The target is a DUF4219 domain-containing protein from Pleosporales, possibly just one domain of it.

Target sequence: MATGSAVTRVTVILNTPDDWFNWIFLCRDFAKDHKIWQYVNPDTPKESLPDLEAANPKPQLTDYKARASKLSDLSTEDRDSYRWEVEQWRLDEITLQKQERALVQLNTEITRSIATRHLYLIQDLPTVYDRLVALKKQFCPSTADRSRDLIVRGCAKYAGAW

Starting nanobody, numbered sequentially along the chain: QVQLQESGGGLVQAGGSLRLSCAASGNTSGIYKMGWYRQAPGKERELVASISYYGRTNYADSVKGRFTISRDNAKNTVYLQMNSLKPEDTAVYYCAAEALTTEGGIFDPSESYIYWGQGTQVTVSS

A model of the two together, with the target as the first chain:
Amino acid sequence: MATGSAVTRVTVILNTPDDWFNWIFLCRDFAKDHKIWQYVNPDTPKESLPDLEAANPKPQLTDYKARASKLSDLSTEDRDSYRWEVEQWRLDEITLQKQERALVQLNTEITRSIATRHLYLIQDLPTVYDRLVALKKQFCPSTADRSRDLIVRGCAKYAGAW
Amino acid sequence: QVQLQESGGGLVQAGGSLRLSCAASGNTSGIYKMGWYRQAPGKERELVASISYYGRTNYADSVKGRFTISRDNAKNTVYLQMNSLKPEDTAVYYCAAEALTTEGGIFDPSESYIYWGQGTQVTVSS
Repeated sequence: MATGSAVTRVTVILNTPDDWFNWIFLCRDFAKDHKIWQYVNPDTPKESLPDLEAANPKPQLTDYKARASKLSDLSTEDRDSYRWEVEQWRLDEITLQKQERALVQLNTEITRSIATRHLYLIQDLPTVYDRLVALKKQFCPSTADRSRDLIVRGCAKYAGAW
Repeated sequence: QVQLQESGGGLVQAGGSLRLSCAASGNTSGIYKMGWYRQAPGKERELVASISYYGRTNYADSVKGRFTISRDNAKNTVYLQMNSLKPEDTAVYYCAAEALTTEGGIFDPSESYIYWGQGTQVTVSS
């Protein structure tokens, strides 16, 4: 009878460029499952990344009336609208906090799933995005590998099609 | 495990400022949020400010506009700049870190734990 691990874990360690395709698949599958791929996709230019720090700003009373400091400063209609906005914000905040936990979880897995001699490539990079960009640069096959063309074509096409 | 070391508390006059620091050490790789809580005598511990690994902040309404939380991820250190202090801000301030507890990476269930510092006294005199 299978215990708490019903699926044999496929452990892929990023050590050589031949590992890149299988390794990045695992990272992407996790990221898509947790709806965080848009924050970490190394093929996205950095200036095009969604701004996670500024995501989901909390509604303010002053959005409805200048210098409002308490709910009773608003009309009955605006109080109802404000309360609805705050509830939507709260629901979105729960989702976003789960995504941030998943980002940290993925960051930790990247550290544990690359060969130790390559840790210097990422040890000073704080985000998953920056780590994936650096690792892709190092391990995604170059144009010089086009005589072994499957890997080069796979990195370019899969990264774009993901 | 995670160890938290706080500094920067003390006695200050109303209207003054203090800056608290909290450095995390140990197994810090799973920390996804850090923050400050405070507890005044006879009251429950309450959130003052928090900051996620990716820089998202949350503040208690009573401190918003006066306090600023910031983080240096390279040092695993969080700071609380407290301005325009009031006697009502008098409390023991506790650093907290929320961290993932899994050792098996992305394929294991995600669980978390909250680690607490020893607390630092902030006293605001009138």

Every structure and binding effect we discuss is computed, not measured.

## Variant 1: positions 54 and 105

We begin with Y to F at position 54, in the binder's CDR2, and G to L at position 105, in CDR3. Predicted binding is much weaker than at the start. Losing its hydroxyl, the ring keeps target L52 and L103 but trades T127 for E100. The glycine's backbone hydrogen bond to target Q105 disappears, perhaps because a side chain constrains the loop.

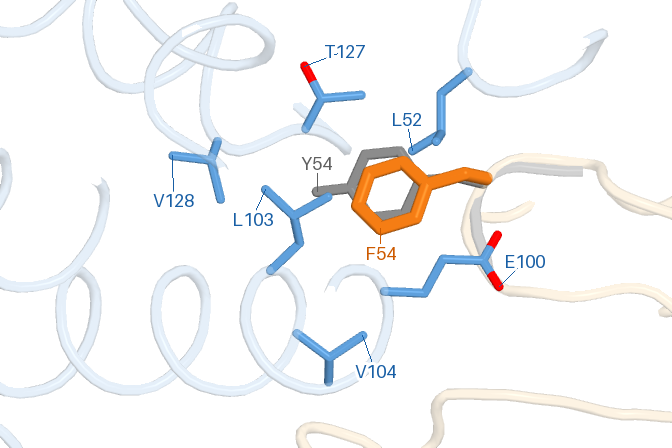
Y to F at position 54 near target L52, L103 and T127, with the old side chain gray, the new orange and target residues blue. Dashes in these pictures mark polar contacts in a single prediction; the text follows the consensus of the predictions, so the two can differ.

## Variant 2: positions 32 and 54

Next come Y to M at position 32, in CDR1, and Y to R at position 54. This variant is far less likely to bind, by the model. The tyrosines lay against target R101 and V104, and L52, L103 and T127, respectively. With no reliable pose, we can only suspect that a charge suits those leucines poorly.

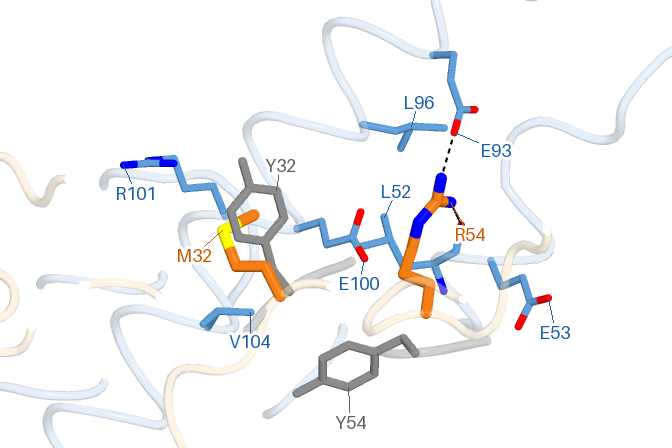
Y to R at position 54 and Y to M at position 32, near target L52, R101 and V104.

## Variant 3: positions 105 and 107

With G to A at position 105 and F to I at position 107, the modelled interaction gets weaker. The glycine bonded to target Q105 and the phenylalanine rested on R9; neither replacement holds a consistent contact. Even a methyl group may disturb this turn, though either change could be responsible.

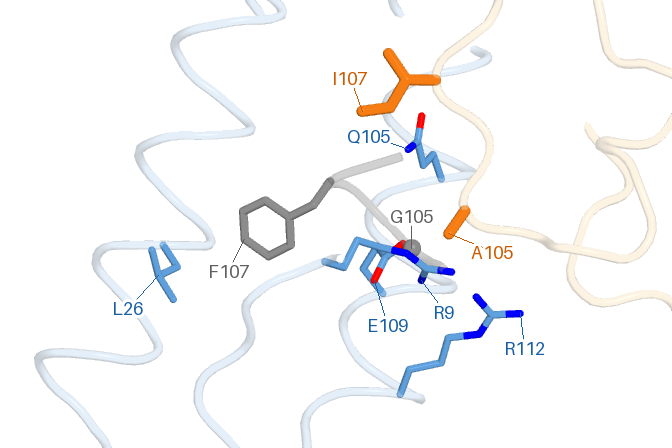
G to A at position 105 and F to I at position 107, near target R9 and Q105.

## Variant 4: positions 32 and 106

Now take Y to N at position 32 and I to Y at position 106. Predicted binding is stronger, and we carry both forward. Binder N32 keeps target V104 but releases R101, which gains a salt bridge with binder E98 and packing from binder L100. The smaller residue may make room for them. Binder Y106 only grazes the target, where isoleucine met F30, L106 and E109, so its contacts don't explain the gain.

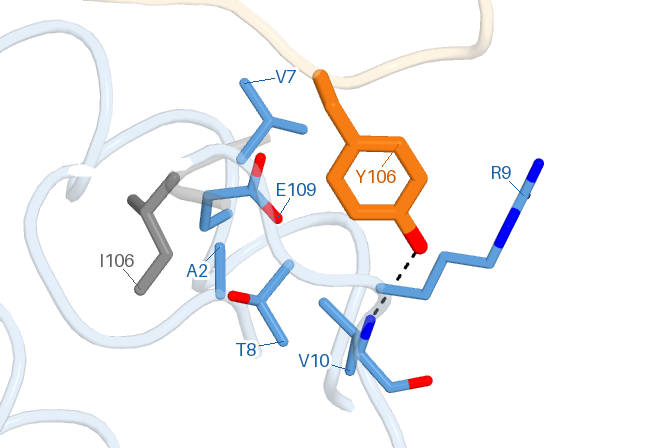
I to Y at position 106 near target R9 and E109, with the old binder overlaid on the new pose.

## Variant 5: positions 100 and 106

On that design, L to E at position 100 and Y to F at position 106 make the modelled interaction much weaker. The leucine covered target R101, V104 and Q105; glutamate retains only R101, and binder E98 loses its salt bridge. Binder F106 gains packing on target C27, F30, L106 and E109, which suggests the trouble is the new charge.

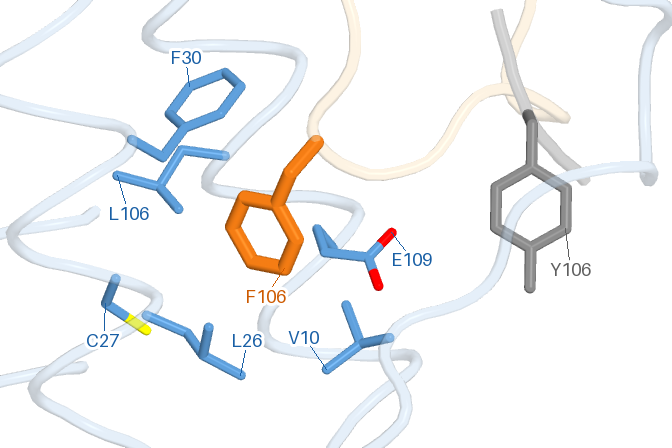
Y to F at position 106 near target C27, F30 and L106, with the old binder overlaid on the new pose.

## Variant 6: positions 54 and 56

Here we have Y to F at position 54 and R to I at position 56. Against the best design so far, predicted binding is far weaker, and no dependable pose emerges. Binder R56 lay along target L52, E53 and L96 and formed salt bridges with E93 and E100. Isoleucine has neither that reach nor that charge, though the lost hydroxyl at 54 may also matter.

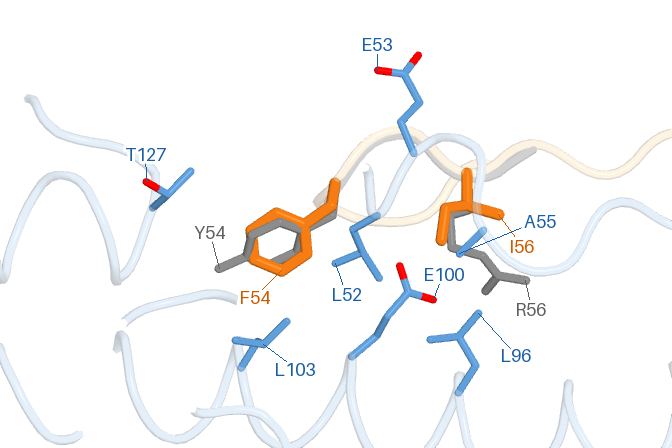
R to I at position 56 and Y to F at position 54 near target L52, E100 and L103, overlaid on the earlier pose.

## Variant 7: positions 53 and 109

Y to T at position 53 and P to N at position 109 leave the nanobody much less likely to bind, by the model. The tyrosine packed against target V104 and P126 and hydrogen-bonded to the P126 backbone; the short threonine just brushes V104. The proline met target H34, R101 and A102, while asparagine finds no lasting partner and probably loosens CDR3.

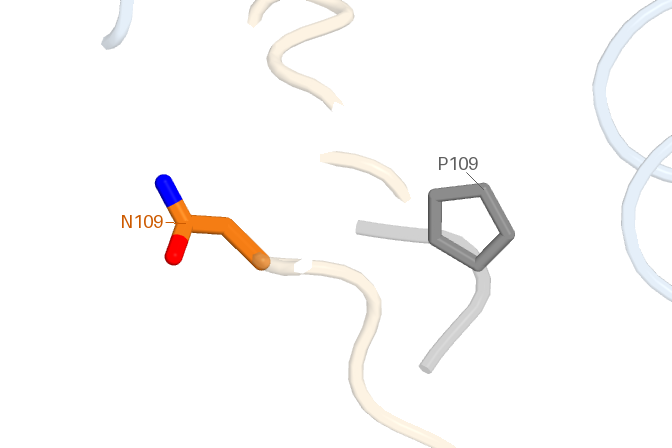
P to N at position 109, with the old binder overlaid on the new pose and no target residue close enough to draw.

## Variant 8: positions 52, 55 and 107

This variant combines S to T at position 52, G to L at position 55 and F to G at position 107. The modelled interaction gets stronger, making this the best design so far. Threonine keeps serine's hydrogen bond to target E100 and adds packing, while leucine rests on target E53, which glycine hardly reached. Position 107 only skims target Q105 before and after, but binder Y106 settles onto target L26, C27 and F30. Any of these may contribute.

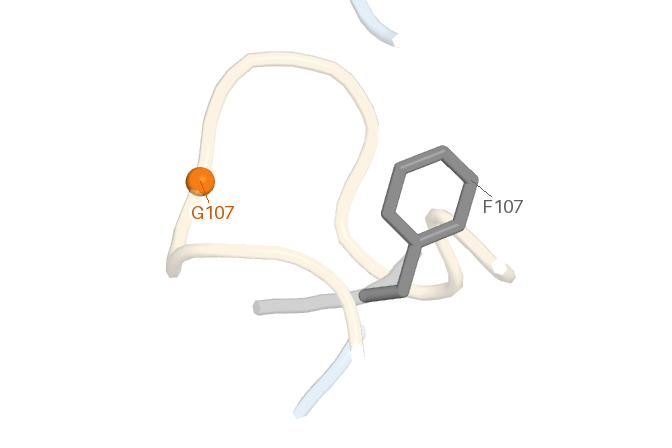
F to G at position 107, with the old binder overlaid on the new pose and no target residue within drawing range.

## Variant 9: positions 56, 102 and 105

We now make R to N at position 56, T to Y at position 102 and G to L at position 105. Predicted binding is much weaker, with no trustworthy pose. Previously, the arginine paired with target E93 and E100, the threonine hydrogen-bonded to R112, and the glycine to Q105. Neutral asparagine cannot form salt bridges, but we cannot apportion the loss.

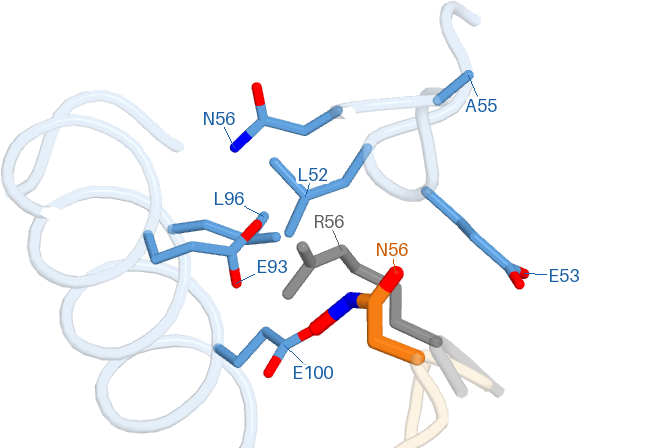
R to N at position 56, near target E93, L96 and E100.

## Variant 10: positions 98 and 106

After E to Y at position 98 and Y to N at position 106, binding is far less likely, by the model, and the pose is unresolved. The first removes the charge that paired with target R101. The second puts a small amide where a ring met target L26, C27 and F30, plausibly a poor match for that hydrophobic patch.

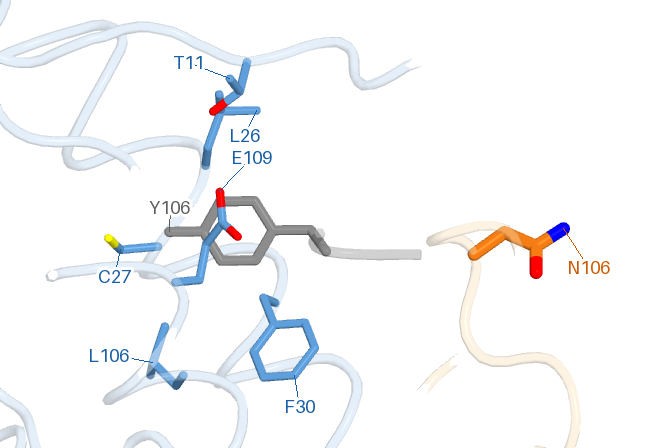
Y to N at position 106 near target L26, C27 and F30, overlaid on the earlier pose.

## Variant 11: positions 32, 106 and 114

Consider N to Y at position 32, Y to I at position 106 and I to D at position 114. The modelled interaction gets much weaker. Isoleucine keeps most of the packing at 106, and position 114 has no stable contact either way. Binder Y32 engages target E100 and R101 instead of V104, binder K33 comes close to the like-charged R101, and binder Y54 loses target T127 and a hydrogen bond to the V128 backbone. Those knock-on changes may be the cost.

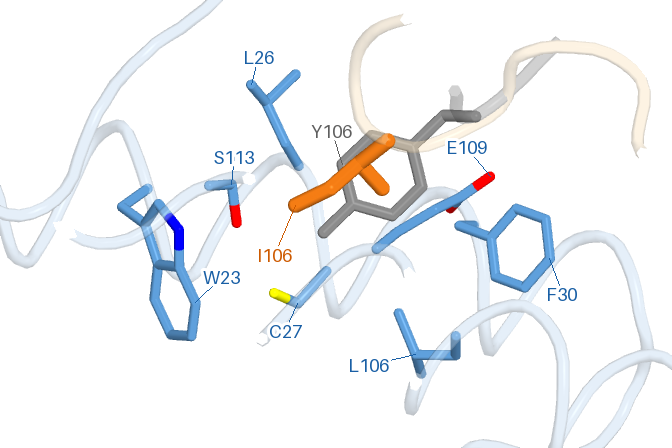
Y to I at position 106, near target L26, F30 and E109.

## Variant 12: positions 54 and 106

Pairing Y to F at position 54 with Y to I at position 106 gives far weaker predicted binding. Without the hydroxyl, the bond to the target's V128 backbone is gone, and the ring slides from L52 and T127 toward E100 and V104. Binder I106 keeps only target E109. The hydroxyl plausibly holds CDR2 in register.

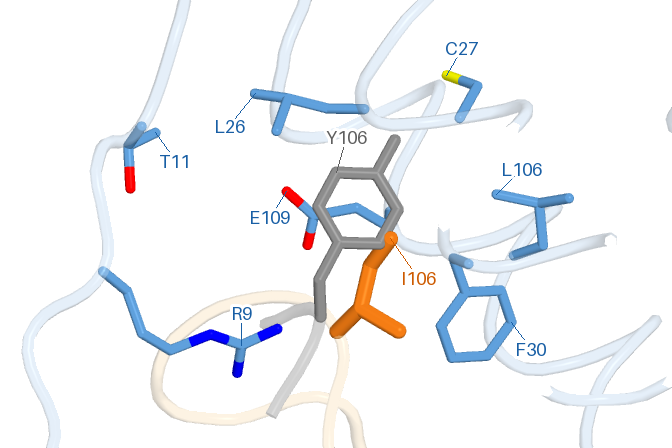
Y to I at position 106, near target C27, F30 and E109.

## Variant 13: positions 55 and 106

With L to G at position 55 and Y to I at position 106, the design is less likely to bind, by the model. Glycine gives up most of the contact with target E53. Isoleucine keeps target F30 and E109 and adds a backbone hydrogen bond to Q105, but loses L26, C27 and L106. Reduced packing at either site could explain it.

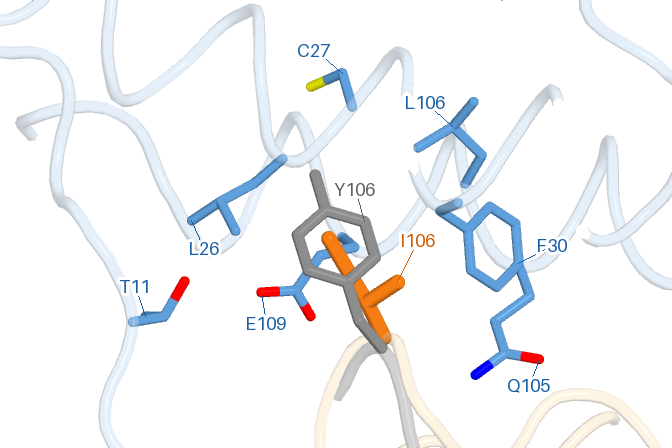
Y to I at position 106, near target F30, Q105 and E109.

## Variant 14: positions 100 and 107

Then come L to V at position 100 and G to F at position 107. Predicted binding is stronger, and both replacements stay. The pose shifts, and valine adds target Q105 to leucine's R101 and V104. Where glycine scarcely met Q105, phenylalanine nestles among target F30, H34, R101, A102 and Q105, while binder Y106 leaves L26, C27 and F30. Removing this same ring accompanied an earlier gain, so its value seems to depend on its surroundings.

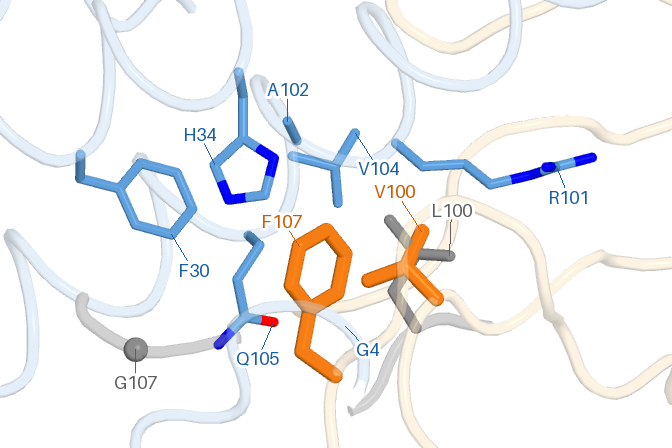
G to F at position 107 and L to V at position 100 near target F30, H34 and R101, with the old binder overlaid on the new pose.

## Variant 15: positions 53, 54 and 98

Here the replacements are Y to F at position 53, Y to S at position 54 and E to D at position 98. The modelled interaction gets far weaker, in a different pose. Binder F53 loses target P126, and binder S54 bonds to target E100 but abandons L52, T127 and V128. Aspartate keeps the charge yet loses the salt bridge to target R101, perhaps for lack of reach.

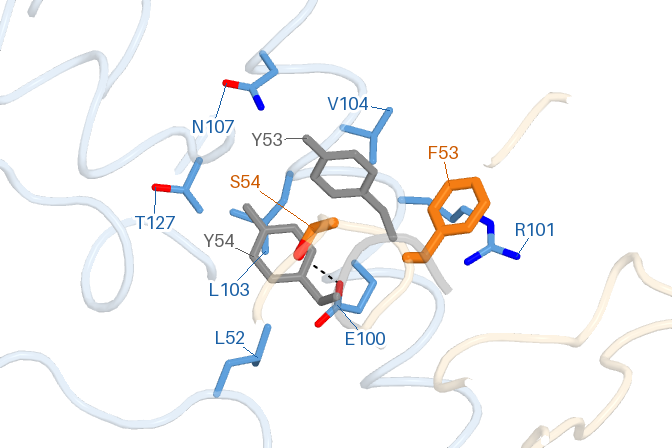
Y to S at position 54 and Y to F at position 53, near target E100, L103 and V104.

## What this target wants

The best design overall is variant 14, with a confidently modelled interface and much stronger predicted binding than the start.

Final sequence: QVQLQESGGGLVQAGGSLRLSCAASGNTSGINKMGWYRQAPGKERELVASITYYLRTNYADSVKGRFTISRDNAKNTVYLQMNSLKPEDTAVYYCAAEAVTTEGGYFDPSESYIYWGQGTQVTVSS

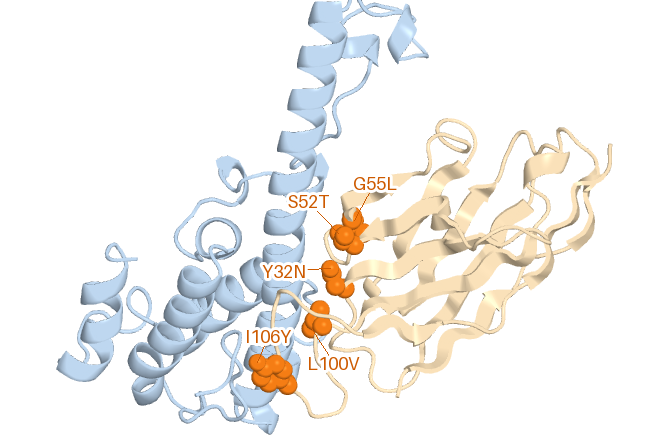
The final complex, target pale blue and binder pale orange, with side chains that differ from the start as orange spheres.

Replacements always came in groups, so each preference is an inference. In CDR2, the predictions favor tyrosines at 53 and 54, which both pack and hydrogen-bond to the target's P126–V128 loop. They favor a long, positive R56 against target E93 and E100, supported by T52 on target E100 and L55 on target E53.

Around the target helix bearing R101, V104 and Q105, they favor a compact binder N32, E98 for the salt bridge, a small hydrophobic V100 and a rigid P109. Binder F107 supplies a ring beside target F30 and H34. Tyrosine is also favored at 106, although its final contact, with target T3, hardly explains why.

The predictions argue against removing either CDR2 tyrosine's hydroxyl, neutralizing R56, shortening or neutralizing E98, putting a negative charge at binder position 100, or giving G105 a side chain.